# Minibinder variants against a TetR family regulator

The target is a TetR family transcriptional regulator from Actinomycetes.

Target sequence: MPGTIRKAQAAETEAALKTAAVRVFDRQGYLNTKITDITAEAGRSAGSFYNHFKSKQELLESLLADLLEAGDQDVLTSADHSADLRDRAAIRWHVAQYWGFFRAHRTVLIALRQAALVDQRFADRAAELLEPDVHHFADHLAHCERPEATALAVAGLCQQFAHSKLVEEQPLLAELTDDDAIDLLTDMIDRGING

Starting binder: FFFIDFHAIFYDGSEDSTRFRRLLKKLVVLLWRLSREGVENPEEVREEIREVLEEMEEIMERNPKIREKFEEAAKRHRFGKYLREFEENE

This is the structural model for those sequences.
């Protein structure tokens, strides 16, 4: 049983480092974060960090994996929702889920965007991890002429609009409520894929 | 982020499907980690993959629909290439 105790302690340390990293990213931004900032926040040594991660990028990759799990949990805990995207209500449900997900995880999503802009290897690796999700979403768009391209276009629309409204706080969007934003995206997507 | 449903296609409310979904997510992440240059402790990662695959096989032996969906996913998606590469190096 000693190996089981060591695994539990390692998992606890790893989780503490990831939680600390998110706090530091939120405070000063991913690009401005040093490993020593993370370990100081966690109350851990630099050696402790390197036992779990080779770099801040590897820690961020681990956070990306966590986001995938969190998203699955939201879908699995919902009562009844339609996967039929010919139905506006189904589209709205998915957009609303994405909007709430963005709010709940914005610090990590901002960090992922920053990393991808300056590190093509990270961007490529992140895309590899998310590739099954793109194909799965495209399967719901089989009635469209170009399902994969359409899936990426829809994702890009939702991602950039959420970033513009919630991160950049664009003045032209200031009066939109969350429901207004969700309805706007829903109507554009519905017309685009069904209309 | 937006594409949060992939692993849910293996979910039917049963304990086996819930566990398989978690194992598949873990497998995908482990294969992805092993594929990076200079992975730390690659034999530990390989051992974790073996353990995950063994448990996934046990579930698939009693769940033909899960096996069918997994084999289709492995043909379509990049993790399947990494899985085949892992198996060739074993």
């Amino acid at each position: 049983m000693p190996g089981t105790i060591r695994k539990a302690q390692a998992a606890e340390t790893e989780a503490a480092l990831k939680t600390a990293a998110v706090r530091v990213f939120d405070r000063q931004g991913y690009l401005n974060t040093k490993i020593t900032d993370i370990t100081a926040e966690a109350g851990r040594s630099a050696g402790s960090f390197y036992n779990h991660f080779k770099s801040k990028q590897e820690l961020l990759e681990s956070l990306l994996a966590d986001l995938l799990e969190a998203g699955d949990q939201d879908v699995l805990t919902s009562a009844d929702h339609s996967a039929d995207l010919r139905d506006r209500a189904a589209i709205r449900w998915h957009v609303a889920q994405y909007w709430g997900f963005f709010r709940a995880h914005r610090t990590v999503l901002i960090a992922l965007r920053q990393a991808a802009l300056v590190d093509q290897r990270f961007a490529d690796r992140a895309a590899e991890l998310l590739e099954p999700d793109v194909h799965h979403f495209a399967d719901h768009l089989a009635h469209c002429e170009r399902p994969e391209a359409t899936a990426l276009a829809v994702a890009g629309l939702c991602q950039q609009f959420a970033h513009s409204k919630l991160v950049e706080e664009q003045p032209l969007l200031a009066e939109l409520t969350d429901d207004d934003a969700i309805d706007l995206l829903t109507d554009m997507i519905d017309r685009g894929i069904n209309g | 982020f937006f594409f949060i449903d992939f692993h849910a296609i293996f979910y039917d409310g049963s304990e086996d499907s819930t566990r398989f979904r978690r194992l598949l997510k873990k497998l995908v992440v482990l294969l992805w980690r092993l594929s990076r240059e200079g992975v730390e402790n690659p034999e530990e990662v390989r051992e974790e993959i073996r353990e995950v695959l063994e448990e996934m096989e046990e579930i698939m032996e009693r769940n033909p629909k899960i096996r069918e969906k997994f084999e289709e996913a492995a043909k379509r998606h990049r993790f399947g290439k990494y899985l085949r590469e892992f198996e060739e190096n074993e």

Every structure and effect described here comes from a computational prediction of the interface, not from measurement.

## Binder helix 2 and the N-terminal segment

Round 1 tests V29M, and predicted affinity is lower than for the parent sequence, here the starting binder. Val29 on binder helix 2 only grazes target Ala65 and Leu129. The methionine variant has no reliable placement, possibly because the longer side chain lacks room. Valine stays.

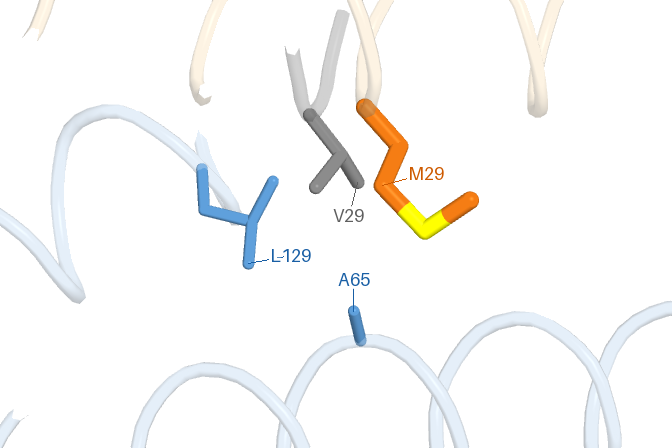
V29M beside target Ala65 and Leu129, with the old side chain gray, the new one orange and target residues blue. Dashes in these pictures mark polar contacts in a single prediction; some don't hold up in repeat predictions, and the text doesn't count them.

Round 2 brings in Y11R, and the binder is now predicted to bind less readily. Tyr11, in a binder loop, rests against target Leu76, while the arginine variant's pose is uncertain. A ring probably suits that leucine better than a charged group, and tyrosine is kept.

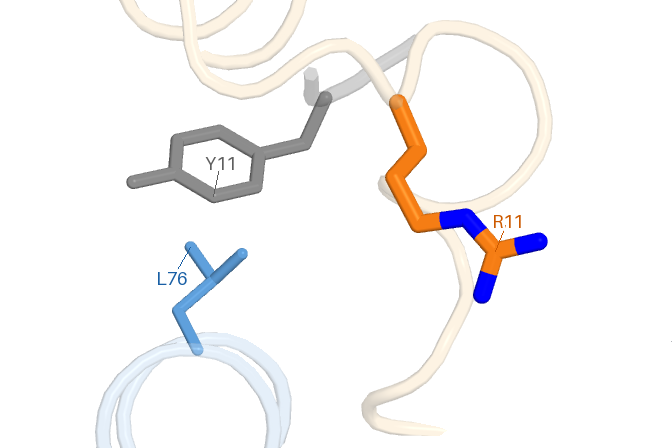
Y11R near target Leu76, with the variant laid onto the parent's pose.

If W32L is introduced, as in round 3, binding is expected to weaken. Trp32 on binder helix 2 lies against target Glu61, Arg125 and Leu129 and shares hydrogen bonds involving backbone atoms with Arg125. Leucine gives no dependable pose, plausibly because it lacks the indole's breadth and hydrogen-bond donor. The edit is dropped.

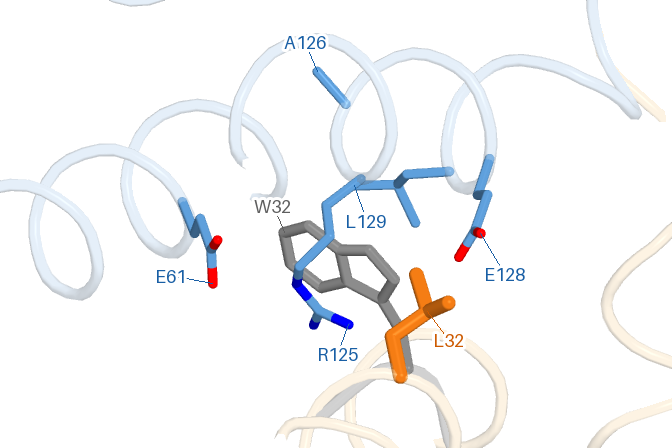
W32L laid onto the parent's pose, among target Glu61, Arg125 and Leu129.

As long as round 4's R33D is included, the binder is predicted to underperform the parent sequence. Arg33 on helix 2 just brushes target Arg125, and the aspartate variant cannot be placed with confidence. That faint contact does not explain the loss. Arginine stays.

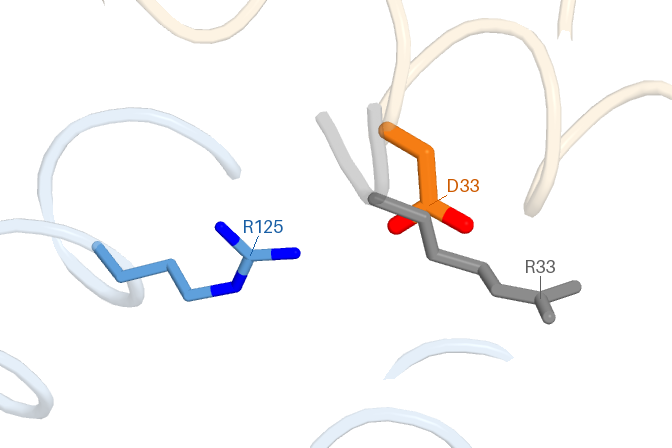
R33D next to target Arg125.

Round 5's variant, D5T, has a computed affinity similar to the parent sequence's. Asp5 on binder helix 1 hydrogen-bonds to target His136 through its own backbone, which threonine could also do. The variant's pose is too uncertain to confirm this, and the edit is not carried forward.

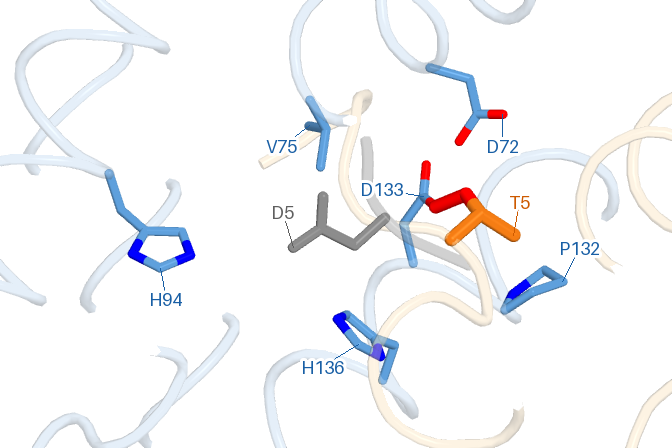
D5T with target His94, Asp133 and His136 among its surroundings.

## The contact face of binder helix 2

With K25R in round 6, the modelled binder engages the target more readily. Binder Lys25 forms a salt bridge with target Asp72, leans on Glu69 and hydrogen-bonds to the backbone of Leu68. Arginine lies against target Leu68 and pairs with both Asp72 and Asp133, suggesting that its broad guanidinium group better spans these acids. Binder Arg22 and His77 also gain hydrogen bonds to target Gln73 and Glu131, respectively. K25R joins the parent sequence.

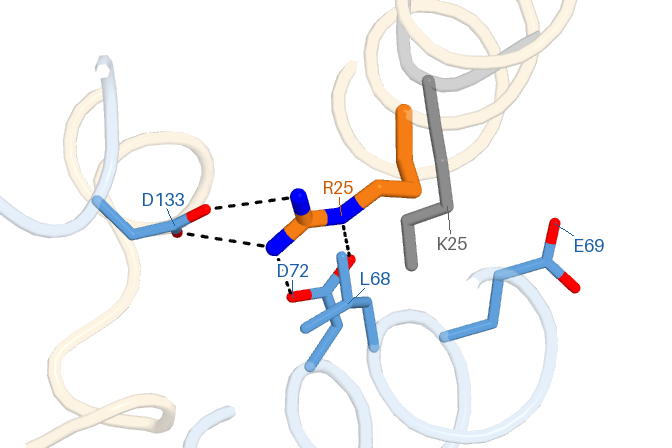
K25R among target Leu68, Glu69, Asp72 and Asp133.

If R22W is added in round 7, predicted binding weakens sharply. Binder Arg22 hydrogen-bonds to target Gln73, whereas the tryptophan variant finds no convincing pose. A bulky, rigid ring may be a poor substitute for a flexible polar side chain here. Arginine is retained.

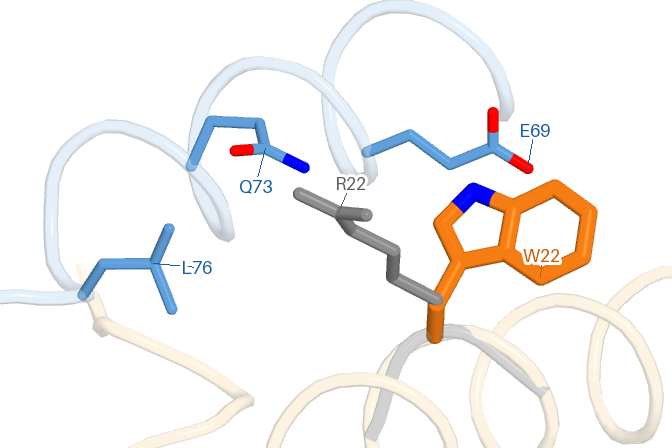
R22W laid onto the parent's pose, near target Glu69, Gln73 and Leu76.

With R21I included in round 8, the binder is expected to fall behind the parent sequence. Binder Arg21 lies along target Asp72 and Leu76 and hydrogen-bonds to the Asp72 backbone. Isoleucine, shorter and nonpolar, holds no lasting contact. The pose shifts, separating binder Ile4 from target Phe137 and binder Phe6 from target Pro132 and His136, which may add to the cost. The edit is set aside.

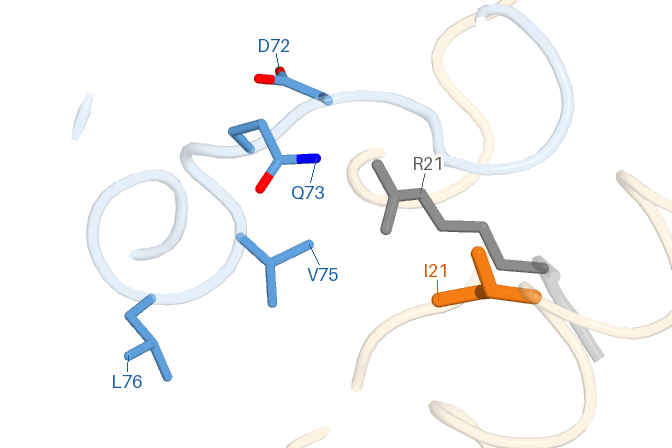
R21I facing target Asp72, Gln73, Val75 and Leu76.

Round 9 tests W32I, and modelled affinity is lower than the parent sequence's. Binder Trp32 covers target Glu61, Leu64, Arg125 and Leu129, but isoleucine sits against target Glu131 and His135 in a shifted pose. Binder Arg22 trades target Gln73 for Glu69, and binder Val29 leaves target Ala65. Like leucine, isoleucine seems unable to anchor the helix, so tryptophan stays.

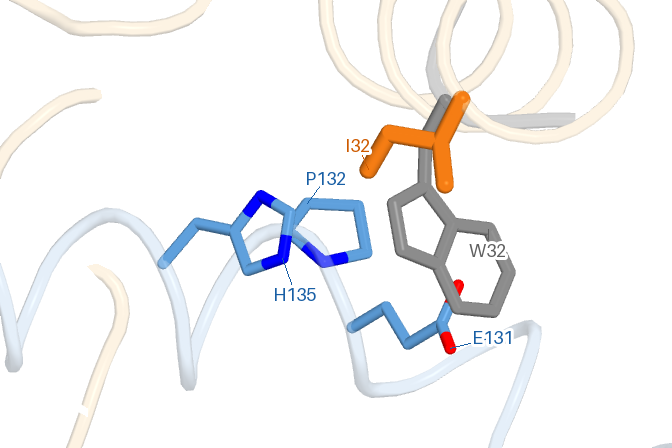
W32I by target Glu131, Pro132 and His135, with the old binder laid onto the new pose.

## Binder helix 4 and the loops

Carrying R76I in round 10, the binder is predicted to bind far less readily. Arg76 on helix 4 forms a salt bridge with target Asp139, and the isoleucine variant has no trustworthy placement. Losing that charge pair is the likely cause. The edit is discarded.

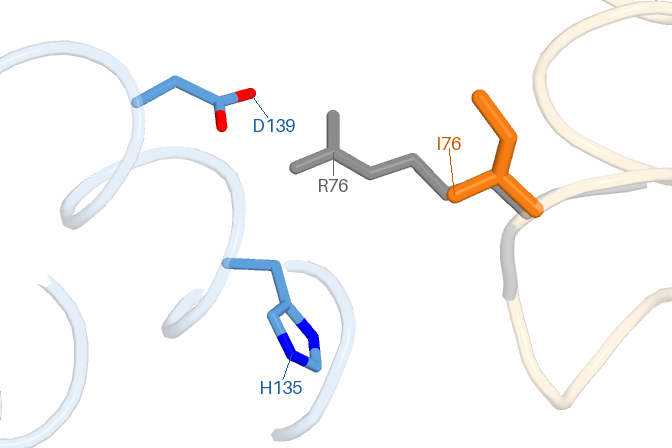
R76I laid onto the parent's pose, beside target His135 and Asp139.

If I4N is introduced in round 11, computed binding improves. Ile4, in the binder's N-terminal loop, nestles against target His94, His136 and Phe137. Asparagine instead touches target Gly71 and hydrogen-bonds to Asp72 and the Leu68 backbone.

The pose shifts too. Binder Phe3 leaves target Phe101 for Phe137 and Ala155, and binder Asp5 settles against target His136, while binder Phe2 and Gly38 lose target Ala155 and Lys54, respectively. The gain may reflect both the new hydrogen bonds and this repacking. I4N is carried forward.

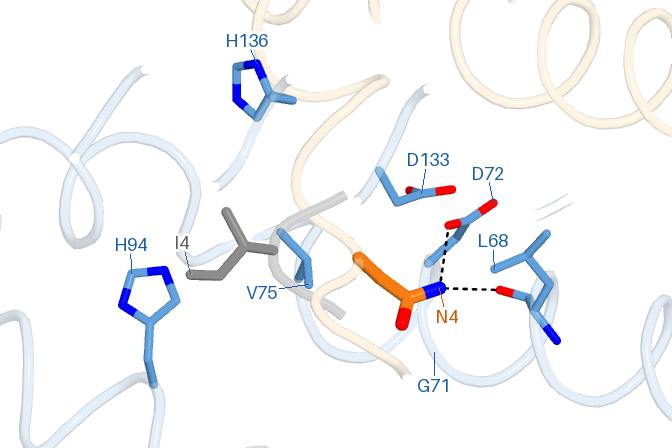
I4N among target Leu68, Gly71, Asp72, His94 and His136.

As long as round 12's E40V is present, the binder is expected to outbind the parent sequence. Glu40, in a binder loop, forms a salt bridge with target Lys54. Valine gives that up and fits against target His52, Phe53 and Lys54, while binder Asp5 loses its packing against target His136. Nonpolar contact here is apparently worth more than the charge pair. E40V enters the parent sequence.

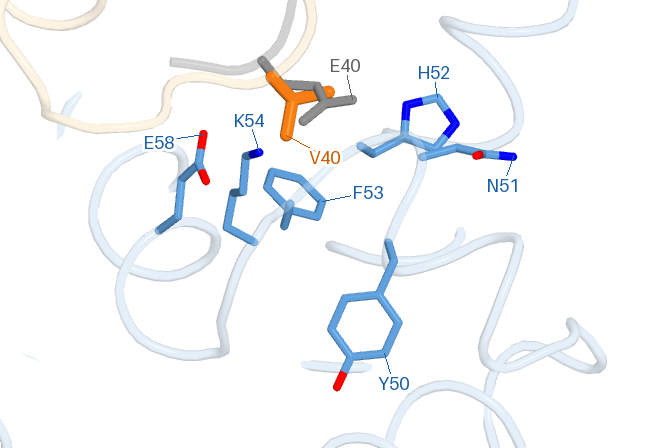
E40V alongside target His52, Phe53 and Lys54.

## The patch around target Arg125 and Leu129

Round 13's variant, S35K, has much lower predicted affinity than the parent sequence. Ser35 on binder helix 2 hydrogen-bonds to target Arg125. Lysine hardly touches that arginine, perhaps because the like charges repel. Binder Arg36 gains a salt bridge with target Glu58, but binder Phe3 loses target Val134, Ala151 and Ala155. Serine stays.

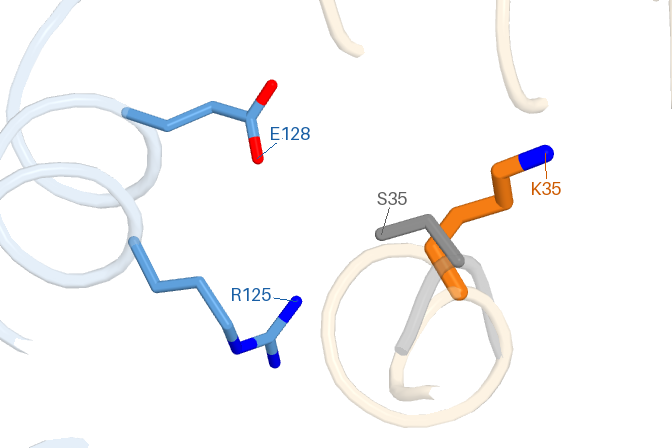
S35K near target Arg125 and Glu128.

With V28Q in round 14, the modelled binder binds about as before. Val28 on helix 2 skims target Leu129, while glutamine presses against it and hydrogen-bonds to its backbone. Losses elsewhere may offset this: binder Asp5 no longer bonds to target His94, and binder Ile9 leaves target His136. The edit is not kept.

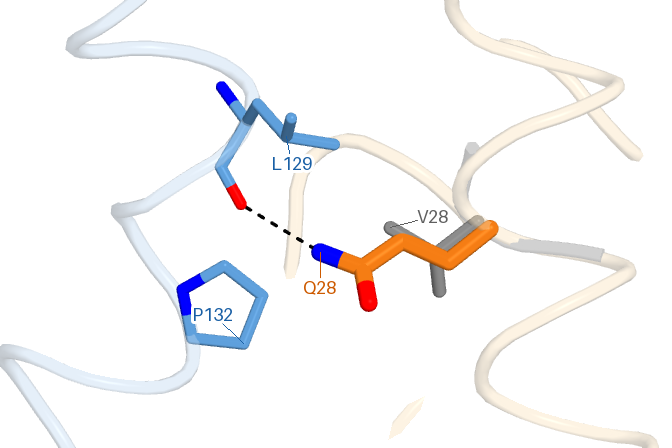
V28Q beside target Leu129 and Pro132.

If W32L is introduced into the current parent sequence in round 15, binding is predicted to weaken greatly. Binder Trp32's hydrogen bonds with target Arg125 and its packing against Glu61, Leu64, Arg125 and Leu129 disappear. Leucine meets target Glu131 and His135 in a different pose, again suggesting that the indole holds helix 2 in place. Tryptophan is retained.

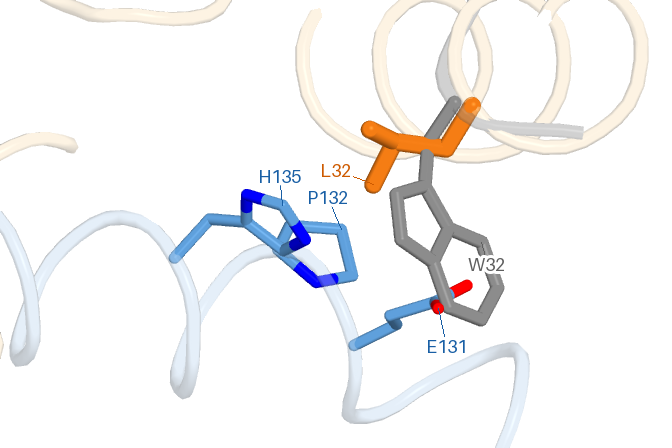
W32L by target Glu131, Pro132 and His135, with the old binder laid onto the new pose.

## The whole interface

The best design in the series carries K25R, I4N and E40V. It is predicted to bind far better than the starting binder, with a confidently modelled interface.

Final binder: FFFNDFHAIFYDGSEDSTRFRRLLRKLVVLLWRLSREGVVNPEEVREEIREVLEEMEEIMERNPKIREKFEEAAKRHRFGKYLREFEENE

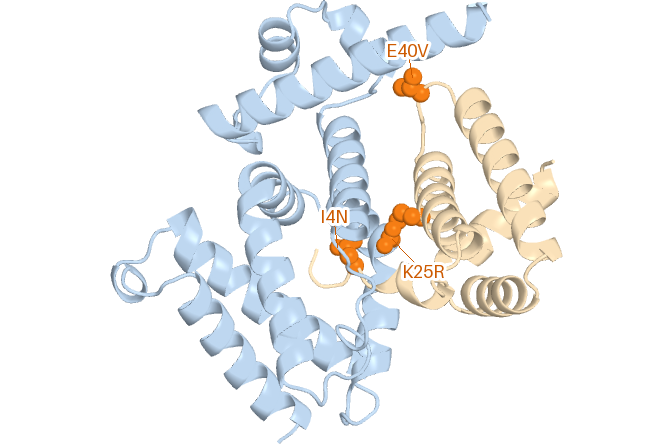
The final complex, with the target pale blue, the binder pale orange and side chains that differ from the start as orange spheres.

The predictions favor a binder that combines aromatic packing with well-placed polar groups. Binder Phe1, Phe2 and Phe3 cover a largely hydrophobic surface that includes target Tyr98, Phe101 and Phe137, although no round tests them directly. At binder position 32, tryptophan is preferred over leucine or isoleucine for the patch around target Arg125 and Leu129. Valine is favored at position 29, against target Ala65, and at position 40, against target His52 to Lys54.

For polar contacts, the predictions favor arginine at binder position 25 to bridge target Asp72 and Asp133, arginine at 76 for target Asp139, asparagine at 4 for target Asp72 and the Leu68 backbone, and serine at 35 for target Arg125.

The edits most clearly disfavored are an aliphatic replacement for binder Trp32, lysine at 35, tryptophan at 22 and isoleucine at 76. Binder Tyr11, Arg21, Arg22 and Arg33 are not among the final design's main contacts, but each replacement tried lowers predicted binding in an earlier parent sequence, so the predictions favor keeping them.